Q: What is the target, and where does the binder sit?

A: It is a DUF3806 domain-containing protein from Bacteroidota. The site spans loops, strands and a helical stretch, mixing aromatic, aliphatic and polar side chains.

Q: Here is the target sequence: MNSDQQKIKSLLTKLVEGQEFKIKPATKEQIDIFTQRAVDNNVDSKVIQQLVDLYEVADFFNYEIIIGFHHCDDLTIFEWWGDKELWLGQRDFNTLRWTNNKFCLGDASTISFSADYEFDTLIELIEGCIKDIDKANYLDQQTK

And here is the starting minibinder, 90 residues long: GKSHKGKVMRRNVNKEDIEELVEMMKDYLENFREQAKNPDFHKIIAKKLEFLKAQFKMYVEKAKDKMDDDLKDRVDDVLDEMDDLLEELQ

Modelled complex:
């Protein structure tokens, strides 16, 4: 497991700590399906590697409907309106995307995508989502 | 057409959260109805709307014991409108 994968596993493990949730990697066959589709959609190899690093740690990571990534072999990732755009998953009612050379979190309020946050790396996107979830959990504790 | 940027749902979903979601979904539906005037957008709108409906239903279920009759009616109205639009997009 490379250092990026160790970081991803650490972040996701900590997020689900104490919950009935098992992190399960994708199979080699599933990752090969994703990789071929990403190549066919002209996705940059550095982006493919980051997503493969995720999928080798966790496929279909879906924590309490708050944050979730699609199965890596799910066509949904590529059923968007443009080449080089990916729909990776969701956080609440916002979508996790690769678009405009960034990993993005943005709303689904129109057919157009408007990024609320943009990140250079997938790990930064995951960290940003966790930061928002931690903030919501802190506020929840204050109201009790 | 309104955006509800950055909303992060709390772990213990309450009545006020559902009230906010109802208004958020109504705003999204208004946007999608305007955009649906162009048939080229029907596939993408349907996909987004199916996603939003699934998420909305899951949060409503988490808070079902906390909703009064008025809020339940408003939730049902939103769900009905979502279904109406999805049918129109077929």
């Amino acid at each position: 497991m490379n250092s990026d994968q160790q970081k991803i596993k650490s972040l996701l493990t900590k997020l689900v700590e104490g919950q009935e949730f098992k992190i399960k990697p994708a199979t080699k066959e599933q990752i090969d399906i994703f990789t071929q589709r990403a190549v066919d959609n002209n996705v940059d190899s550095k982006v493919i590697q980051q997503l493969v690093d995720l999928y080798e740690v966790a496929d279909f990571f879906n924590y309490e409907i708050i944050i979730g990534f699609h199965h890596c072999d799910d066509l949904t990732i590529f059923e968007w309106w443009g080449d080089k755009e990916l729909w990776l998953g969701q956080r609440d009612f916002n979508t996790l995307r690769w678009t405009n050379n960034k990993f993005c979190l943005g709303d689904a309020s129109t057919i157009s995508f408007s990024a609320d946050y943009e990140f250079d790396t997938l790990i930064e996107l995951i960290e940003g989502c966790i930061k928002d979830i931690d903030k919501a959990n802190y506020l929840d504790q204050q109201t009790k | 057409g309104k955006s509800h940027k950055g909303k992060v749902m709390r772990r213990n979903v309450n009545k006020e959260d559902i009230e906010e979601l109802v208004e958020m979904m109504k705003d999204y539906l208004e946007n999608f109805r305007e955009q649906a005037k162009n048939p080229d957008f029907h596939k993408i709108i349907a996909k987004k709307l199916e996603f939003l409906k699934a998420q909305f239903k899951m949060y409503v279920e988490k808070a079902k014991d906390k909703m009064d009759d008025d809020l339940k009616d408003r939730v049902d109205d939103v769900l009905d409108e979502m279904d109406d639009l999805l049918e129109e997009l077929q």

How much weight can the comparisons bear?

A: Structures and binding outcomes alike are computed, so treat them as plausible estimates that no measurement backs.

Q: The first trial makes the binder replacement D40N. What happens?

A: It is predicted to be neutral, so the start remains the running best. D40, in helix 2, only grazes the target's W81, and asparagine finds no lasting partner, suggesting the charge matters little.

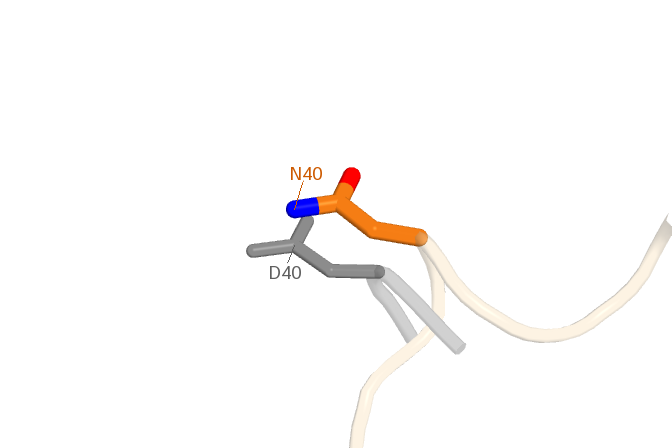
D40N, with the old side chain gray and the new one orange; target residues, blue in other close-ups, are too distant to appear. Here and below, any dashes link polar atoms that lie close in one sampled model; only those that persist from model to model count as bonds in the text.

Q: What about F32Q, in helix 1?

A: It ranks about the same and is not kept. Phenylalanine rests against the target's S109 and T110, while glutamine retains S109. These small polar residues seem not to need an aromatic neighbour.

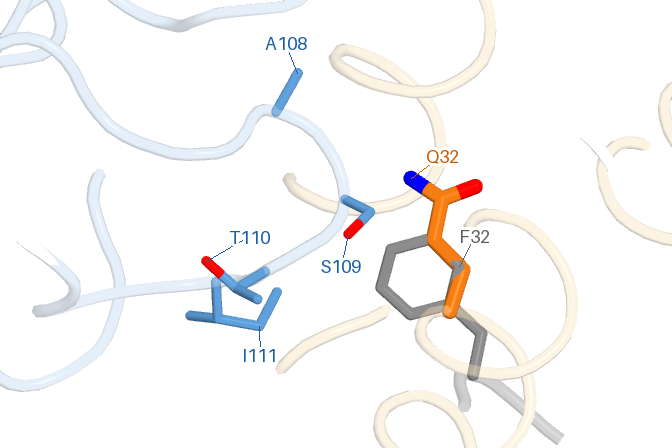
F32Q beside target residues A108, S109, T110 and I111.

Q: And F51L, in helix 2?

A: Predicted binding is essentially unchanged, so F51 stays. Its ring meets the target's W87, Q90, F93 and T95, whereas leucine reaches only W87. Small gains along helix 1 may compensate.

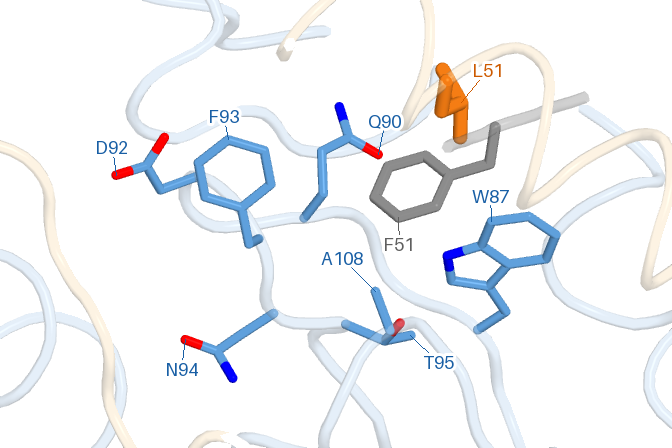
F51L among target residues including W87, Q90, F93 and T95.

Q: What does K2Q do?

A: No change in affinity is expected, and it is set aside. This lysine in the binder's opening loop has no stable partner, and glutamine merely brushes the target's D107.

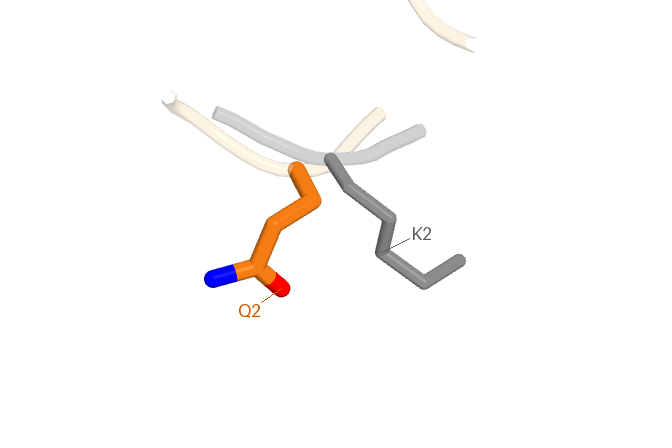
K2Q, with no target residue near enough to draw.

Q: How does Y59F fare?

A: It ranks level with the start, which stands. Removing this helix 2 hydroxyl costs a hydrogen bond to the target's D92, but the ring still lies against I65 and F93 and now against D92, which may be enough.

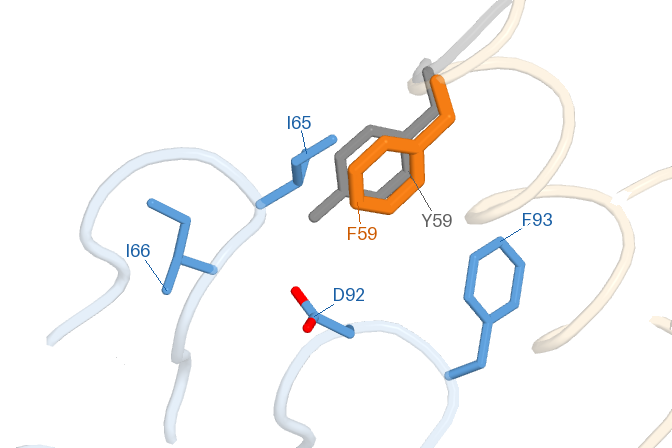
Y59F with target residues I65, I66, D92 and F93.

Q: What about K47S and K48L together?

A: Predicted binding is stronger, and this becomes the running best. In helix 2, K47 gives up a salt bridge to the target's E79 and contact with W87, while serine meets W80. K48 hydrogen-bonds to the target's T110 backbone but sits near the positive R97; leucine instead nestles against W87 and I111. Trading repulsion for hydrophobic contact plausibly helps, though neither replacement is isolated.

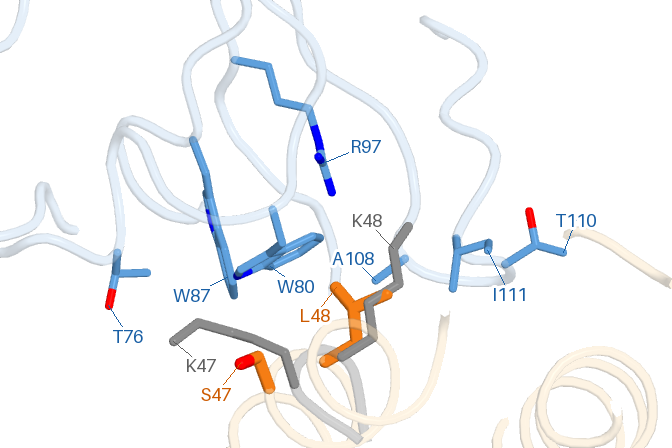
K47S and K48L near target residues W80, W87, R97 and I111.

Q: On that design, what does Y28Q do?

A: It is predicted to be neutral and is not carried forward. The helix 1 tyrosine leans on the target's A108 and S109. Glutamine keeps S109 and hydrogen-bonds to D107, perhaps an even exchange.

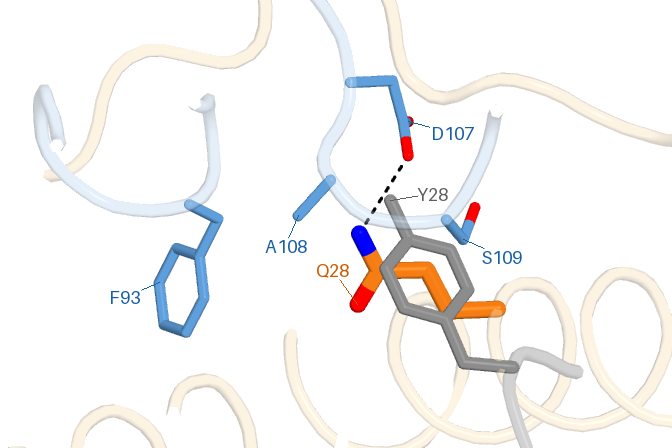
Y28Q with target residues F93, D107, A108 and S109.

Q: And L48K with F51Y?

A: The pair ranks far worse and is dropped. Lysine loses leucine's contacts with the target's W87 and I111 and puts a positive charge back beside R97. Tyrosine keeps the target's Q90 and bonds to the D92 backbone, but leaves W87, F93 and A108. Both may contribute by bringing polar groups to a largely hydrophobic patch.

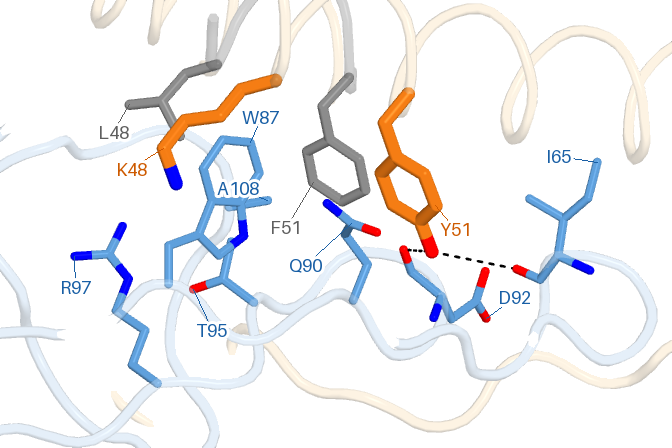
L48K and F51Y near target residues W87, Q90, D92 and R97.

Q: What comes of Q55R, further along helix 2?

A: It is expected to reduce affinity, so Q55 stays. Glutamine hydrogen-bonds to the target's backbone at I65 and D92. Arginine touches both residues but loses the I65 bond, possibly because its side chain only donates hydrogen bonds, while an amide also accepts them.

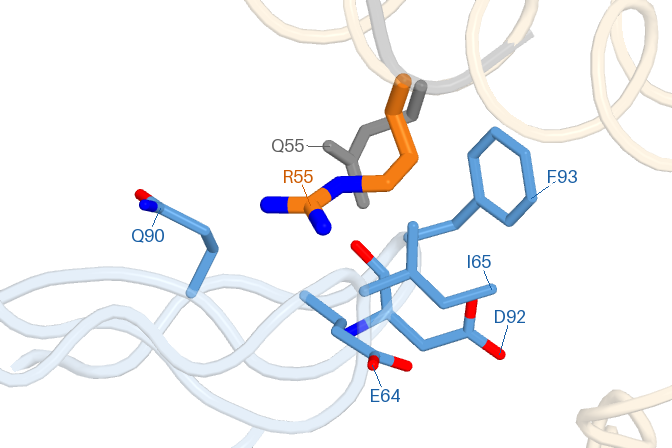
Q55R among target residues including I65, D92 and F93.

Q: What about N12Y, in the opening loop?

A: Predicted binding is weaker, and N12 is retained. Its backbone hydrogen-bonds to the target's D140, whereas tyrosine holds no persistent contact. The bulky ring may disfavor the loop shape that permits this bond.

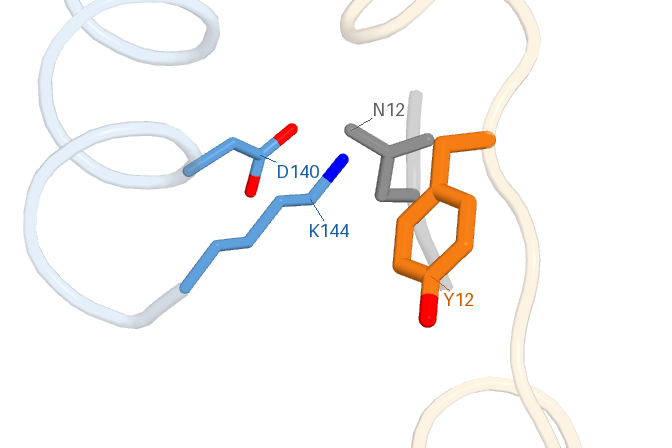
N12Y with target residues D140 and K144.

Q: How does Q55M compare with the running best?

A: It ranks worse and is discarded. Methionine fits against the target's I65, D92 and F93 but makes neither of glutamine's bonds to the backbone. Filling the space is apparently not enough.

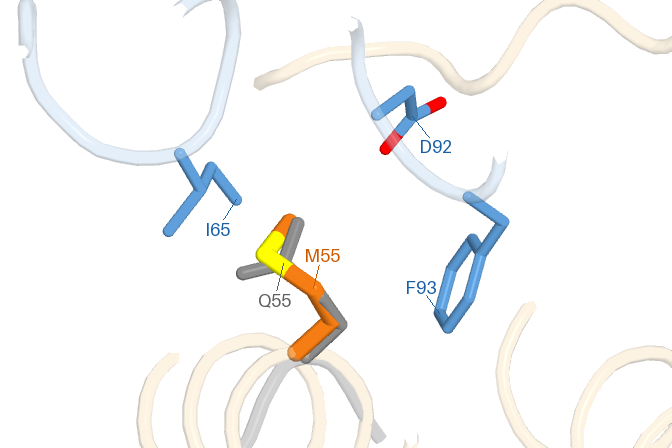
Q55M with target residues I65, D92 and F93.

Q: And L48F?

A: It is predicted to be deleterious, so leucine stays. Phenylalanine keeps the target's W87 and I111 and adds W80 and W81. The contacts do not explain the loss, though the larger, rigid ring may fit awkwardly.

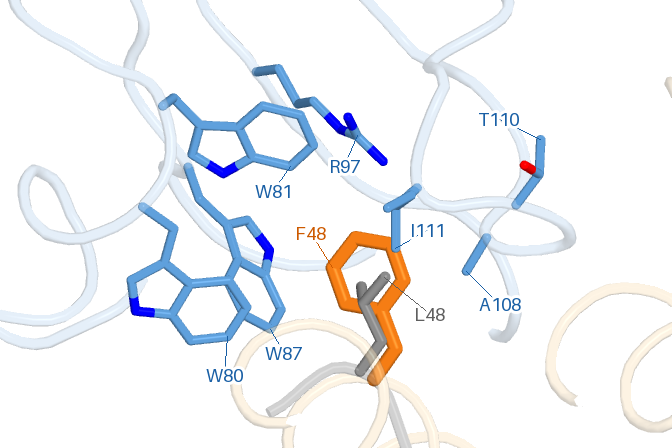
L48F near target residues W80, W81, W87 and I111.

Q: What happens with M9A and R11P in the opening loop?

A: The ranking hardly moves, and neither is kept. Alanine gives up methionine's contacts with the target's D92 and F93. Proline loses arginine's salt bridge to the target's E64, its hydrogen bonds to Y63 and D140, and its contact with I66. However, the binder shifts, its R10 pairing with the target's E64 and its N12 with the target's K144, which may compensate.

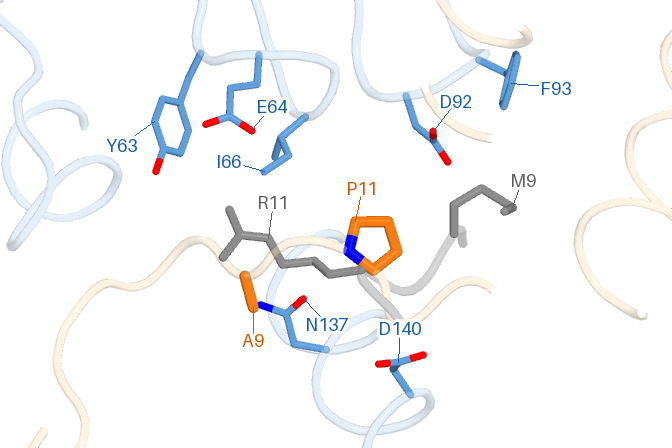
M9A and R11P near target residues Y63, E64, D92, F93 and D140.

Q: What does L52V do, in helix 2?

A: It is expected to enhance affinity and joins the running best. Leucine presses against the target's A108, while valine only skims A108 and F93. Meanwhile the binder's Y28 leaves the target's A108 for F93 and D107, hydrogen-bonding to the latter. The smaller side chain may give that tyrosine room to settle.

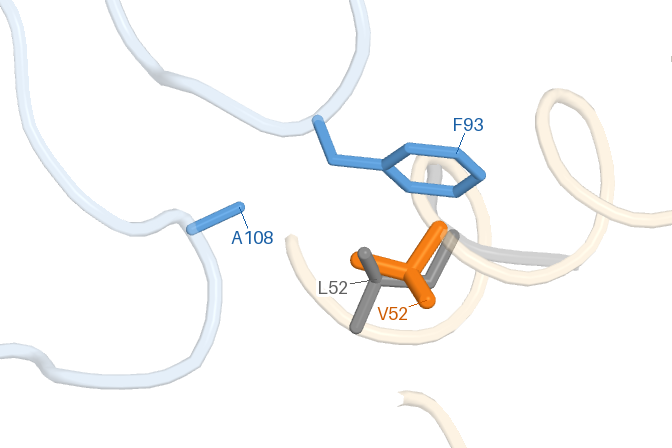
L52V with target residues F93 and A108.

Q: With V52 in place, what about Y28I?

A: Predicted binding is weaker, so Y28 remains. Isoleucine touches only the target's S109, losing tyrosine's packing and hydrogen bonds with D107 and F93. Since glutamine is tolerated in the earlier design, reach and a polar tip seem to matter here.

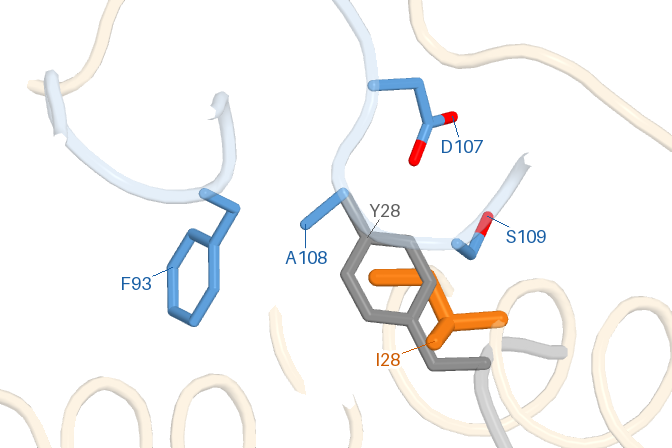
Y28I with target residues F93, D107, A108 and S109.

Q: And F51M together with Q55N?

A: The combination is predicted to be neutral and is not adopted. Of phenylalanine's target partners, W87, Q90, F93 and A108, methionine keeps only Q90. The shorter asparagine bonds to the target's D92 backbone but loses glutamine's bond to I65.

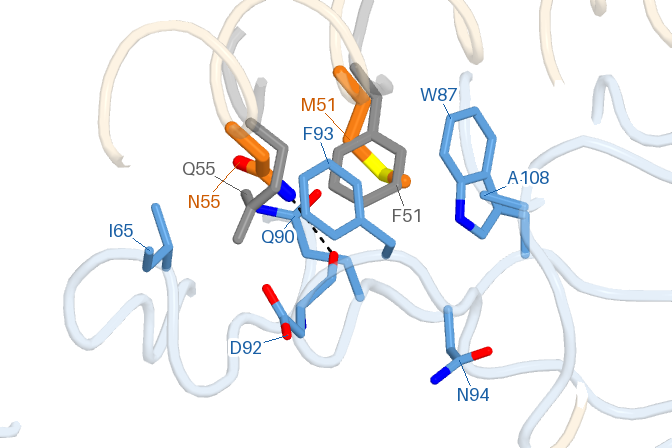
F51M and Q55N near target residues I65, W87, Q90, D92 and F93.

Q: How do V8Y and V52M fare?

A: They are expected to reduce affinity sharply, and both are dropped. V8 lies along the target's helix at K135, A136 and L139, while tyrosine meets D132 instead. Methionine contacts the target's A108, and the binder's Y28 loses its packing against the target's F93 and D107. Added bulk at either position could be responsible.

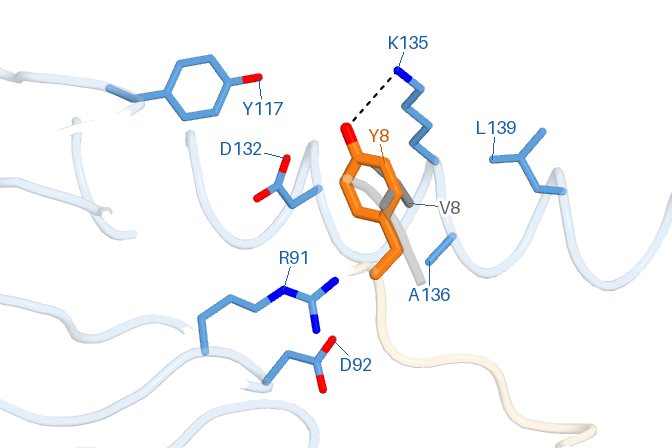
V8Y near target residues D132, K135, A136 and L139.

Q: What about F51M alone?

A: It ranks better and becomes the running best. Methionine lies against the target's Q90 and T95, giving up W87, F93 and A108. The binder's V52 now settles against the target's F93, and its Q55 bonds to the target's Q90, so a flexible chain may help its neighbours fit. This also suggests that Q55N cancels the benefit in the paired trial.

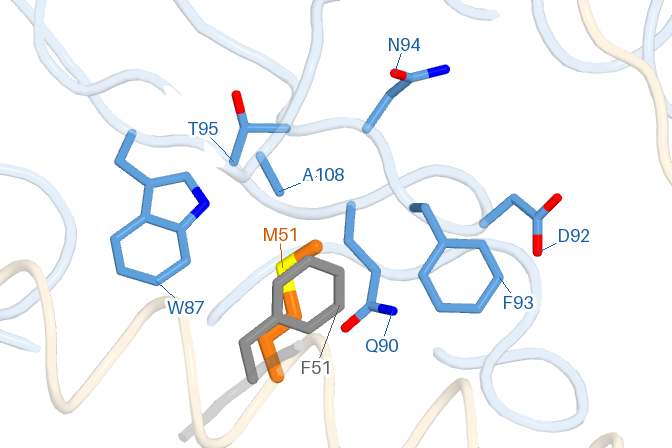
F51M among target residues including W87, Q90, F93 and T95.

Q: And D40K?

A: Predicted binding is about the same, so D40 stays. Lysine loses the faint contact with the target's W81 and gains no steady one. Negative, neutral and positive side chains all seem acceptable here.

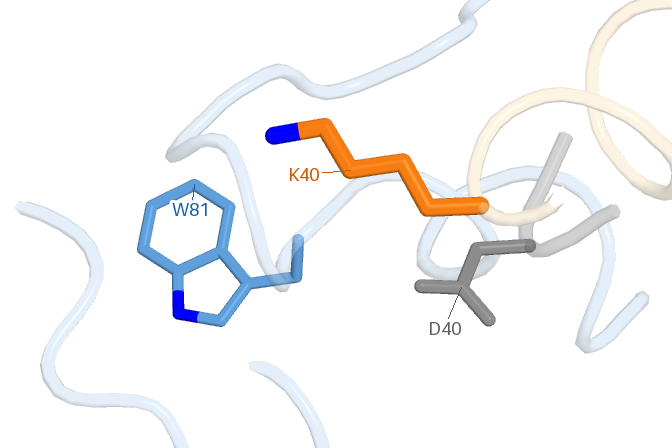
D40K beside target residue W81.

Q: Which design is best overall?

A: The one carrying K47S, K48L, F51M and V52 in place of L52. It ranks far better than the start, and its interface is predicted with confidence. Its sequence is: GKSHKGKVMRRNVNKEDIEELVEMMKDYLENFREQAKNPDFHKIIASLLEMVKAQFKMYVEKAKDKMDDDLKDRVDDVLDEMDDLLEELQ

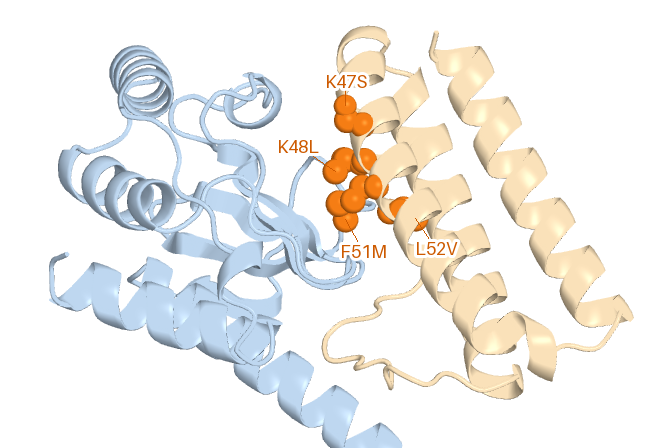
The final complex, with the target pale blue, the binder pale orange and side chains that differ from the start as orange spheres.

Q: So what does this target want from a binder?

A: The predictions favor hydrophobic cover for the target's F93, supplied by the binder's L21, M24, M25, Y28, V52, F56 and Y59. The target's W80, W81, W87 and I111 form another patch, met by the binder's F41, I44, I45 and L48.

On the binder, they favor leucine at 48, flexible methionine at 51 and small valine at 52, so fit appears to count for more than bulk. Hydrogen bonds seem important at 55, where glutamine is preferred, and at 28, which suits a long side chain with a polar tip. V8, R11 and N12 hold the modelled loop against the target, while positions 2, 32 and 40 look tolerant.

They argue against phenylalanine at 48, isoleucine at 28, arginine or methionine at 55, and tyrosine at 12. Less certainly, since the replacements come in pairs, they disfavor a positive charge beside the target's R97, tyrosine at binder position 51, and extra bulk at 8 or 52.